# Editing a nanobody against a sugar isomerase domain-containing protein

The target is a sugar isomerase domain-containing protein from the Terrabacteria group.

Target sequence: MMLISQYFDAVEKLIREIREAESEKIVKVAEICADSVAEGGVLHIHDTGHMLNSELVHRAGGLALLTPFSFSLNVNNPNAYREKNPSSVDLTSETVTLALKRSNIKSGDVLFIGSVSGKSKNVVELAIQAREMGVTVVAITSLEYSSRLQSEHPTGKRLYEIADLTIDNHAPYGDAMLEVEGLDVKACPASGLAAACIMWAITAGIIERLLERGLVPTVYRSVNAPGGPEDVRSRQERYKELGY

Starting nanobody, numbered sequentially along the chain: QVQLVESGGGLVQAGGSLRLSCAASGNTSFFNFMGWYRQTPGSQRELVATILVTGSNFAGNTNYVDSVKGRFTISGDNAKNTVYLQMSSLKPEDTAVYYCNLAGNPYATNERFAYWGQGTQVTVSS

Here is the predicted structure of the unmutated complex.
């Protein structure tokens, strides 16, 4: 069978598994998000490389109410004469605390955290601290992959063990879907496509829940259509005023 | 909406065994953990054992509190929508009300994201 055909078969299976196993959870997450937005909350997206802001944020057909959240600390201090400090101080907890303090994230908001492995210190620490501040944390991860990995966090826990809710993206162990004769690794990851599918399904549910409440959410049109830039600016102002 | 009904508790002599059952009805797909907790008067509920629930089966990882490792086993039966706690080598300190739970996070349970059973008493006499 051609690899292209095998890829499409794998994608169809992946989407079917998500629909069959996660639909009711997706509906519940959409309801939670709509409740939050109706009470003045904000929906935040933290992506570790597989739930891209460019897919979800500020695009035609997307909701104005989705907000990216990302942070990093970079220190560049090289010196050829001075030996690097061999003892490193782990500042993960402090970095996450500072990032949350500098953010627009508040109690009552929802934070989506996408990480196929869910094992990194940053991701787990963010989930812990966000929950402590009264944010509902929704994880998008692979339960098959993540549950077979060791956490890098001092608690020994992975993202799916900390979040309030976890949506399984059904990615296989190692993320890649295709076994290919002649390669010593699998190819074609599942996680990006699965995250897009899940998040757009949640978005559709949010729209439905808000409309049922008489709240018309702000959806962007294409900036490239005639009059597009002006229409996008008008919709941005609408969201700024209404919060939906 | 989920209902959890525990059964199998009772009085047993030290060194004996009991099997607790938790039958779930309603939509259990909302959360990924089922587990057993226990509580003595004047104390908070204590996690005993958890099982990761993925889709329609209890195929995931199990975890136990140190005091029951090697003595208790958590398992599930998808066909019956039921989780079990097989308790062996029971000690008087295992005496408690045992609760079944379905939750998003078993370690820091948020009541918004959890369902509880009514509890079943286990009494271990010396």
């Amino acid at each position: 069978m051609m690899l292209i055909s095998q890829y499409f078969d794998a994608v169809e299976k992946l989407i079917r598994e998500i629909r069959e196993a996660e639909s009711e959870k997706i509906v519940k997450v959409a309801e939670i998000c709509a409740d939050s937005v109706a009470e003045g909350g904000v929906l935040h997206i933290h992506d570790t490389g597989h739930m891209l802001n460019s897919e979800l944020v500020h695009r035609a057909g997307g909701l104005a109410l989705l907000t990216p959240f990302s942070f990093s600390l970079n220190v560049n201090n090289p010196n050829a004469y001075r030996e690097k400090n061999p003892s490193s101080v782990d500042l993960t907890s402090e970095t996450v605390t500072l990032a949350l303090k500098r953010s627009n994230i508040k109690s009552g908001d929802v934070l989506f955290i996408g990480s196929v492995s869910g094992k990194s210190k940053n991701v787990v620490e963010l989930a812990i601290q966000a929950r402590e501040m009264g944010v509902t944390v929704v994880a998008i991860t692979s339960l098959e992959y993540s549950s077979r990995l060791q956490s890098e966090h001092p608690t020994g826990k992975r993202l799916y063990e900390i979040a309030d809710l976890t949506i399984d993206n059904h990615a296989p162990y190692g993320d890649a879907m295709l076994e290919v004769e002649g390669l010593d690794v699998k190819a074609c990851p599942a996680s990006g496509l699965a995250a897009a599918c899940i998040m757009w399904a949640i978005t559709a549910g949010i729209i439905e829940r808000l409309l049922e409440r008489g709240l018309v959410p702000t959806v962007y049109r294409s900036v490239n259509a005639p009059g597009g830039p002006e229409d996008v600016r008008s919709r941005q102002e609408r969201y700024k005023e209404l919060g939906y | 909406q989920v209902q959890l009904v525990e059964s199998g508790g009772g009085l047993v002599q030290a060194g004996g065994s009991l099997r607790l059952s938790c039958a779930a009805s309603g939509n259990t797909s909302f959360f990924n953990f089922m587990g057993w907790y226990r509580q003595t008067p004047g104390s908070q509920r204590e996690l005993v054992a958890t099982i990761l629930v993925t889709g329609s089966n209890f195929a995931g990882n199990t975890n136990y509190v140190d005091s029951v490792k090697g003595r208790f086993t958590i398992s599930g039966d998808n066909a019956k929508n039921t989780v079990y706690l097989q308790m062996s080598s029971l000690k008087p300190e295992d005496t408690a009300v045992y609760y079944c739970n379905l939750a998003g996070n078993p370690y820091a349970t948020n009541e918004r994201f959890a369902y509880w059973g009514q509890g079943t008493q286990v009494t271990v006499s010396s």

Every structure and outcome here is a computed prediction, and none has been checked by experiment.

## L52Y and A108D

The binder's Leu52, in CDR2, rests against target Tyr160, while Ala108, in CDR3, hydrogen-bonds through its backbone to target Arg131. With L52Y and A108D together, the variant is predicted to underperform the starting sequence by a wide margin.

No reliable bound arrangement emerges. Tyrosine may be too bulky beside target Tyr160, but either edit could be responsible. The starting nanobody remains the parent sequence, on which the next variant is built.

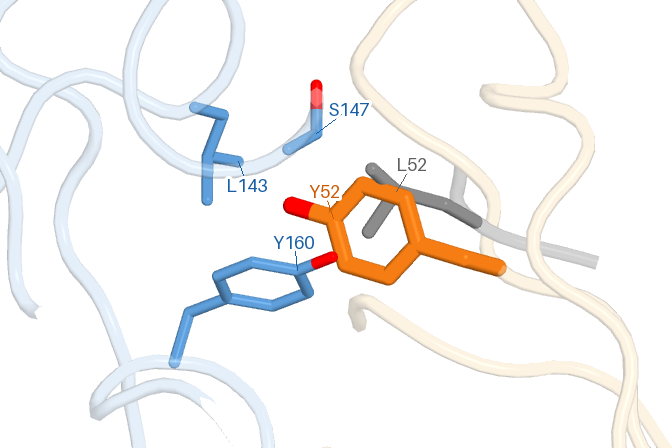
L52Y beside target Leu143, Ser147 and Tyr160, with the old side chain in gray, the new one in orange and target residues in blue. Here and below, any dashes link polar atoms that lie close in one sampled model; the discussion ignores those that don't recur across predictions.

## F30I

Phe30, in the binder's CDR1, lies against Glu24 and Lys28 on a target helix. Judged against the parent sequence, the F30I variant's predicted hold on the target is firmer.

Ile30 keeps both contacts, although neighboring binder Phe31 loses its packing against target Lys28. A compact, branched side chain may fit the aliphatic stems of these charged residues better than a ring does. F30I is carried forward.

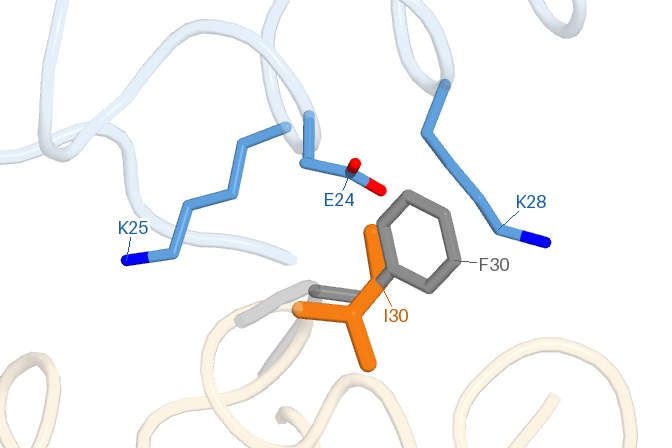
F30I with target Glu24, Lys25 and Lys28.

## A108G and F113E

In the parent sequence, binder Ala108 now only grazes target Arg131, while Phe113, also in CDR3, sits against target Ile32, Thr136 and Asp164. Between that sequence and the A108G/F113E variant, the better predicted binder is the parent by far.

The variant cannot be placed with confidence. Glutamate would put a negative charge beside target Asp164 and remove the ring covering Ile32, a plausible penalty, though glycine's flexibility could also contribute. Both edits are dropped.

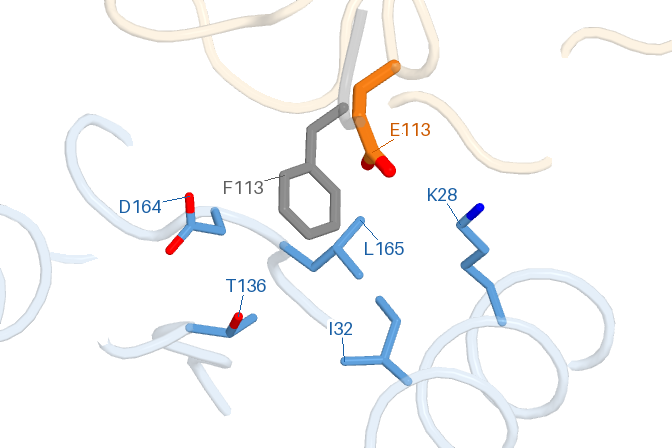
F113E among target Lys28, Ile32, Thr136, Asp164 and Leu165.

## F33N

The binder's Phe33, in CDR1, meets Tyr160 and Glu161 on a target helix. For the F33N variant, the interface is predicted to bind worse than that of the parent sequence.

Asn33 only brushes Tyr160. New packing appears elsewhere, from binder Asn32 and Leu52 onto target Leu143 and from binder Pro106 onto target Glu161, but apparently cannot replace a broad aromatic contact. Phe33 stays.

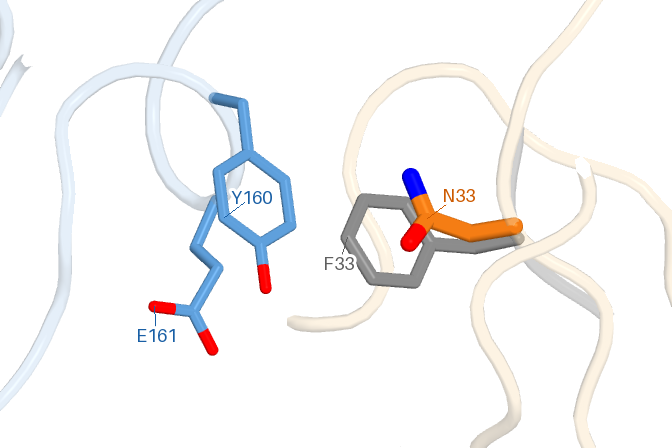
F33N next to target Tyr160 and Glu161.

## G104N

Gly104, in the binder's CDR3, makes glancing contact with target Tyr160, Ala163 and Asp164. With G104N, the binder is expected to bind far less avidly than the parent sequence.

There is no dependable model of this complex. The loop probably passes too close to the target to fit the side chain, or needs a backbone shape that favors glycine. The edit is discarded.

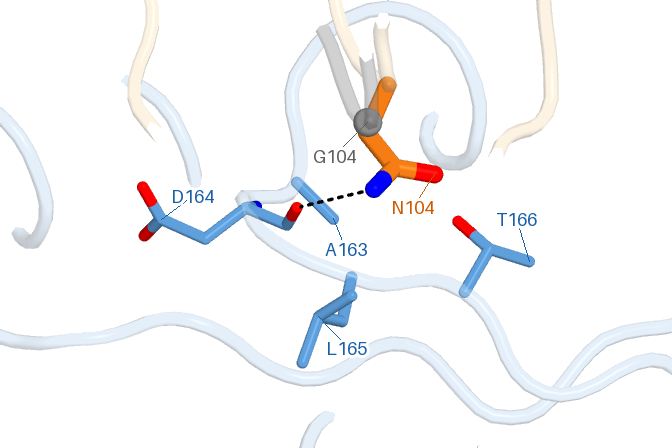
G104N near target Ala163, Asp164, Leu165 and Thr166.

## F33L and F113M

These edits replace two binder rings: Phe33, against target Tyr160 and Glu161, and Phe113, against target Ile32, Thr136 and Asp164. In the predictions, the pair falls far short of the parent sequence.

The variant's position on the target is uncertain. Leucine and methionine are both hydrophobic, so a ring's size or flat shape seems to matter at one or both sites. Neither edit is kept.

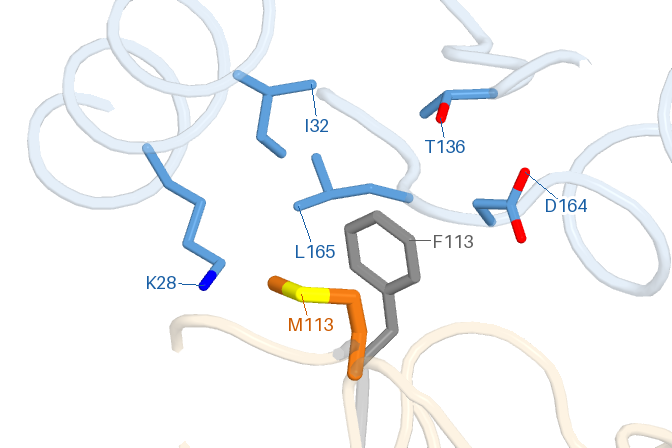
F113M, with the variant laid onto the earlier design's pose, near target Ile32, Thr136, Asp164 and Leu165.

## T54P and N110Y

Binder Thr54, in CDR2, leans on target Leu143, and Asn110, in CDR3, lightly touches target Arg131 and Asp164. Compared with the parent sequence, the T54P/N110Y variant has a looser modelled grip.

Neither new residue holds a steady contact. Binder Asn32 and Asn61 lose their hydrogen bonds to target Lys25 and the Ser147 backbone, respectively. Binder Asn105 trades packing on target Ile162 for a hydrogen bond to the Ala163 backbone, and binder Phe58 picks up target Glu144. Proline may distort CDR2, but its effect cannot be separated from the tyrosine's. Both are left behind.

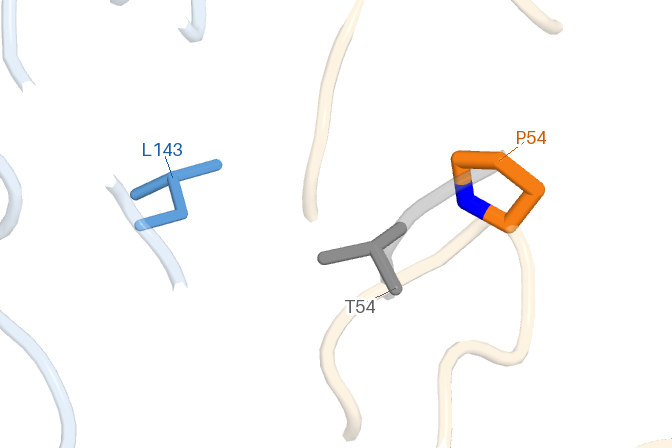
T54P beside target Leu143.

## A108S

This edit adds a hydroxyl to binder Ala108, which just reaches target Arg131. Of the parent sequence and the A108S variant, neither is clearly the better predicted binder.

Ser108 hydrogen-bonds to Arg131, and binder Asn105 gains a hydrogen bond to the target's Ala163 backbone. Such bonds may do little more than replace those made with water. The parent sequence keeps alanine.

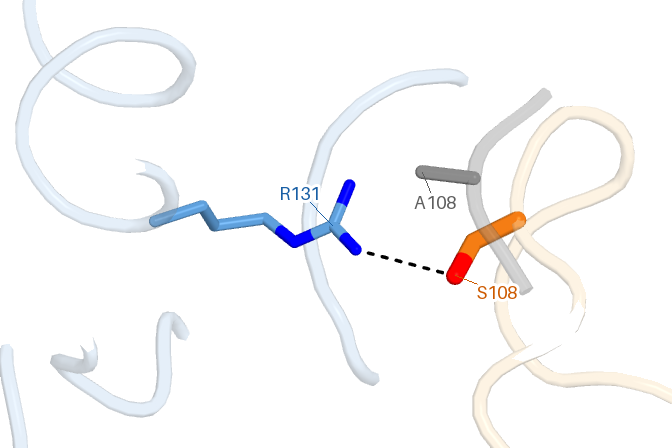
A108S with target Arg131.

## R112N

The binder's Arg112, in CDR3, skims target Lys28, Ile32 and Thr136. The R112N interface is computed to bind about as well as that of the parent sequence.

Asn112 has no consistent partner. Binder Phe31, Asn32 and Asn61 gain packing against target Lys28, Leu143 and Ser147, respectively, while binder Phe33 loses target Glu161 and binder Asn105 loses both its hydrogen bond and its packing with target Ile162. These shifts may roughly cancel. Arg112 is retained.

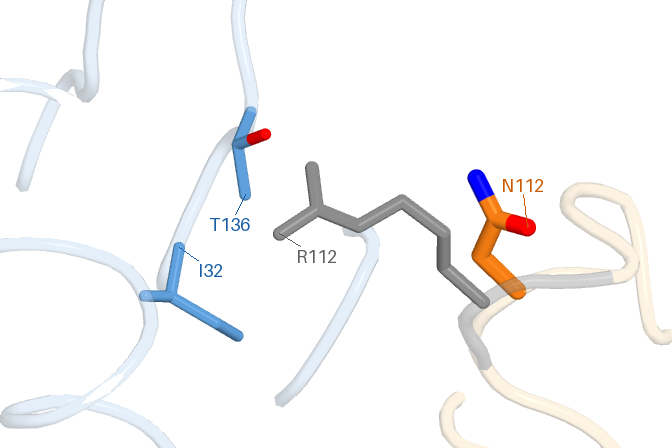
R112N near target Ile32 and Thr136.

## G104R

Here a long, positive side chain replaces binder Gly104, which lies at the edge of contact with target Tyr160, Ala163 and Asp164. With G104R, the predictions suggest much less avid binding than for the parent sequence.

No convincing complex results, despite the nearby negative charge of Asp164. Since asparagine also fares badly, space or backbone geometry is a likelier constraint than charge. Glycine stays.

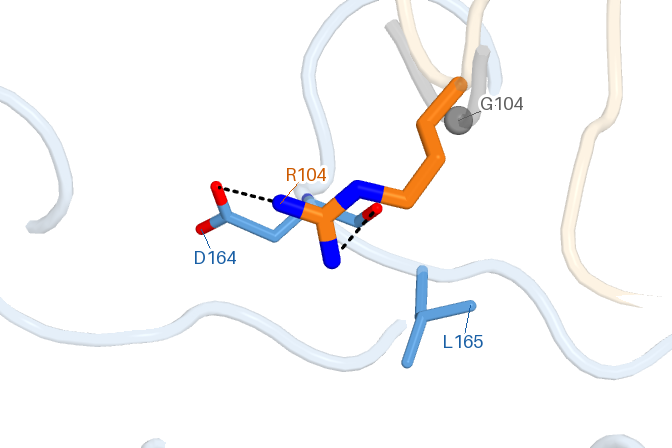
G104R alongside target Asp164 and Leu165.

## N32R

Asn32, in the binder's CDR1, hydrogen-bonds to target Lys25. The N32R variant is predicted to underperform the parent sequence badly.

Its binding mode is unresolved, so new contacts cannot be assigned. Arginine's side chain cannot accept lysine's hydrogen bond, and it probably adds both crowding and charge repulsion. The edit is not adopted.

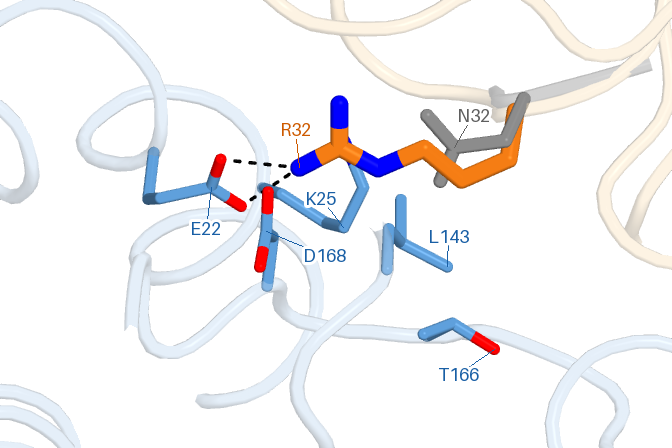
N32R among target Glu22, Lys25, Leu143, Thr166 and Asp168.

## M34A and N105S

Binder Met34, in CDR1, has no steady target contact. Asn105, in CDR3, nestles against target Ile162 and hydrogen-bonds to its backbone. Relative to the parent sequence, the M34A/N105S variant's computed hold is much looser.

Ser105 only grazes the target stretch from Tyr160 to Asp164, and Ala34 still has no stable partner. Binder Phe31 loses target Leu165, while binder Pro106 gains target Glu161. Serine may be too short, or losing methionine may leave a cavity beneath the binding loops. Both edits are set aside.

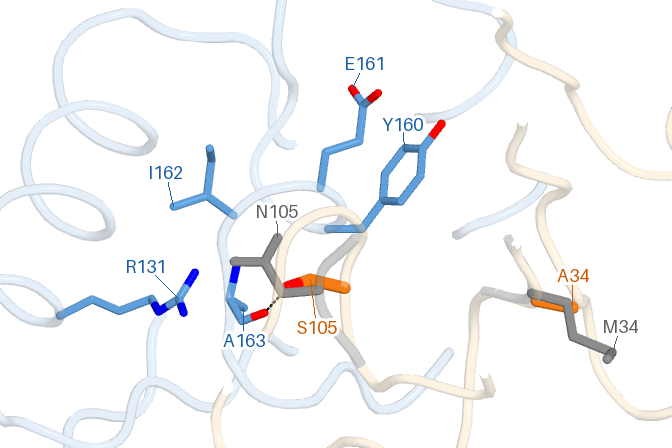
N105S and M34A, with target Arg131 and Tyr160 through Ala163.

## A103G and A114L

Neither Ala103 nor Ala114, both in the binder's CDR3, touches the target consistently. Of the A103G/A114L variant and the parent sequence, the parent is predicted to be much the better binder.

The variant has no trustworthy placement, and direct contacts do not explain why. A change in the shape or flexibility of CDR3 is one possibility. Both alanines remain.

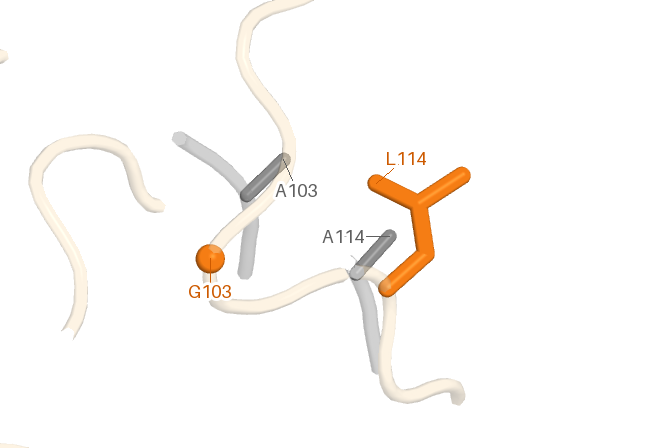
A103G and A114L, with no target residue close enough to be drawn.

## S56G and N105T

Binder Ser56, in CDR2, lacks a regular target partner, whereas Asn105 has its packing and hydrogen bond with target Ile162. For the S56G/N105T variant, the modelled interface binds far worse than that of the parent sequence.

How it would sit on the target is unclear. Threonine is branched and lacks asparagine's amide, so it may meet the target backbone poorly, but glycine could also loosen CDR2. Neither edit goes forward.

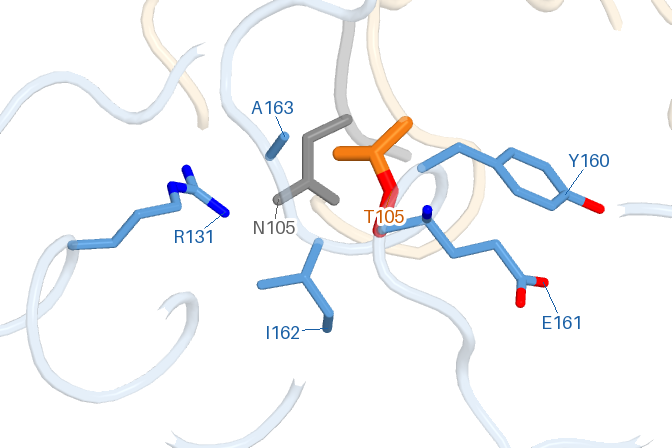
N105T near target Arg131, Tyr160, Glu161, Ile162 and Ala163.

## V53I and T54I

In the binder's CDR2, Val53 makes no lasting target contact, and Thr54 rests on target Leu143. With V53I and T54I, the binder is expected to bind more avidly than the parent sequence.

Ile54 keeps the Leu143 contact, and Ile53 just reaches the same residue. More hydrocarbon around that leucine plausibly improves hydrophobic packing, although neither edit can be credited alone. Both join F30I in the parent sequence.

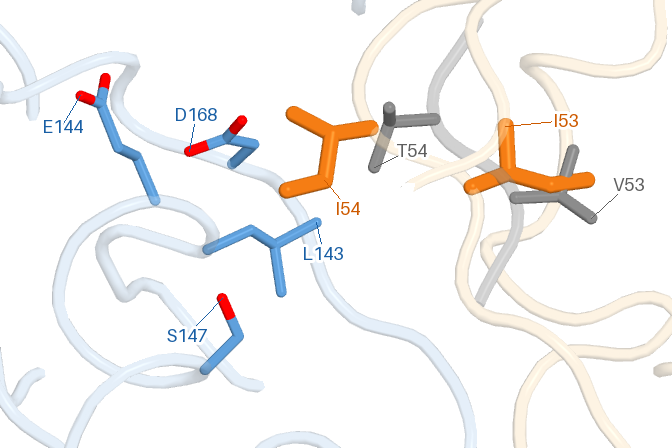
T54I and V53I with target Leu143, Glu144, Ser147 and Asp168.

## Y107M

Tyr107, in the binder's CDR3, lies against Lys157 in a target loop. The Y107M variant is predicted to roughly match the updated parent sequence.

Met107 makes only faint contact with target Arg131 and Ile162, while binder Pro106 gains packing against target Glu161. Either the tyrosine contributes little or the proline contact compensates. Tyr107 is kept.

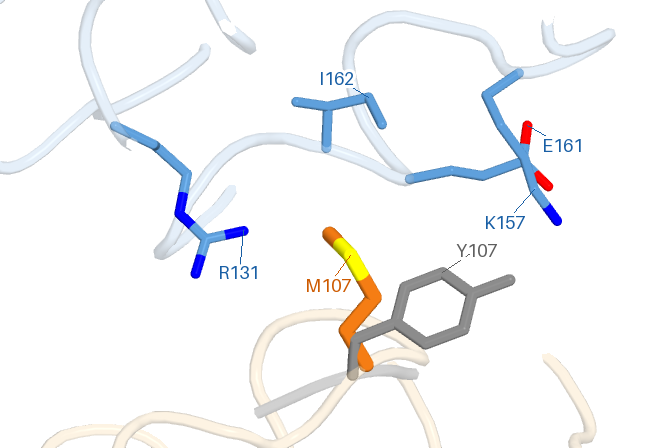
Y107M among target Arg131, Lys157, Glu161 and Ile162.

## A114L

This time binder Ala114, still without a steady target contact, is edited alone. Judged against the parent sequence, the A114L variant's predicted hold is neither noticeably firmer nor looser.

Leu114 finds no stable partner either, though binder Asn105 gains packing on target Glu161. This tolerance points to A103G, or the combination, as the earlier problem, with the caveat that the parent sequence has since changed. A114L is not carried forward.

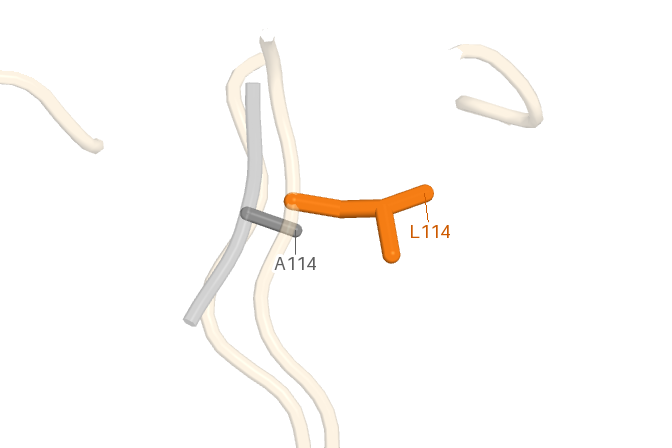
A114L, with no target residue near enough to show.

## The design with F30I, V53I and T54I

The best design overall carries these three edits. It is predicted to bind far better than the starting nanobody, and its interface is modelled with confidence.

Final sequence: QVQLVESGGGLVQAGGSLRLSCAASGNTSIFNFMGWYRQTPGSQRELVATILIIGSNFAGNTNYVDSVKGRFTISGDNAKNTVYLQMSSLKPEDTAVYYCNLAGNPYATNERFAYWGQGTQVTVSS

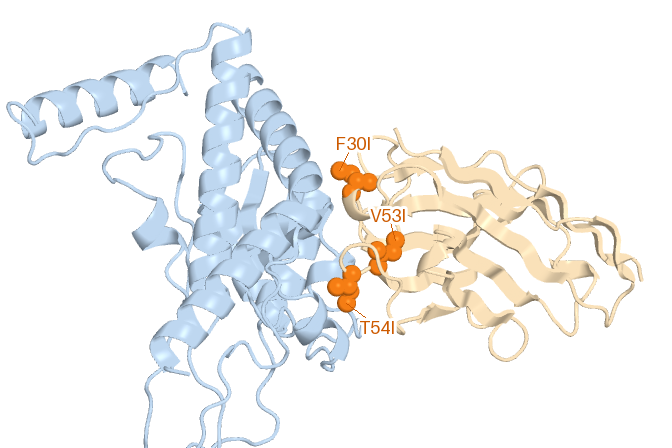
The whole final complex, with the target in pale blue, the binder in pale orange and the side chains changed by F30I, V53I and T54I as orange spheres.

## What this target wants from a binder

The predictions favor aromatic rings at binder position 33, against target Tyr160 and Glu161, and probably at 113, against target Ile32, Thr136, Asp164 and Leu165, though 113 is only edited in pairs. They favor isoleucine at binder position 30, over target Glu24 and Lys28, and at 53 and 54 together, near target Leu143. Binder Phe31 adds packing on target Lys28 and Leu165, as does binder Leu52 on target Tyr160.

Asparagines supply much of the modelled hydrogen bonding. In the final complex, binder Asn27 and Asn32 engage target Glu24 and Lys25, while framework Asn61 and CDR3 Asn105 reach the target backbone at Ser147 and Ala163. Binder Arg112 also forms a salt bridge with target Asp35 there, although replacing it in an earlier parent makes little difference. The single edits at binder positions 107, 108 and 114 are similarly neutral.

The predictions argue against larger side chains at binder Gly104, arginine facing target Lys25, and a small polar residue in place of Phe33. On the less certain evidence of paired edits, they also discourage an acid at 113, tyrosine at 52, proline at 54, serine or threonine at 105, and trimming Met34 or Ala103, which may support the loops without steadily touching the target.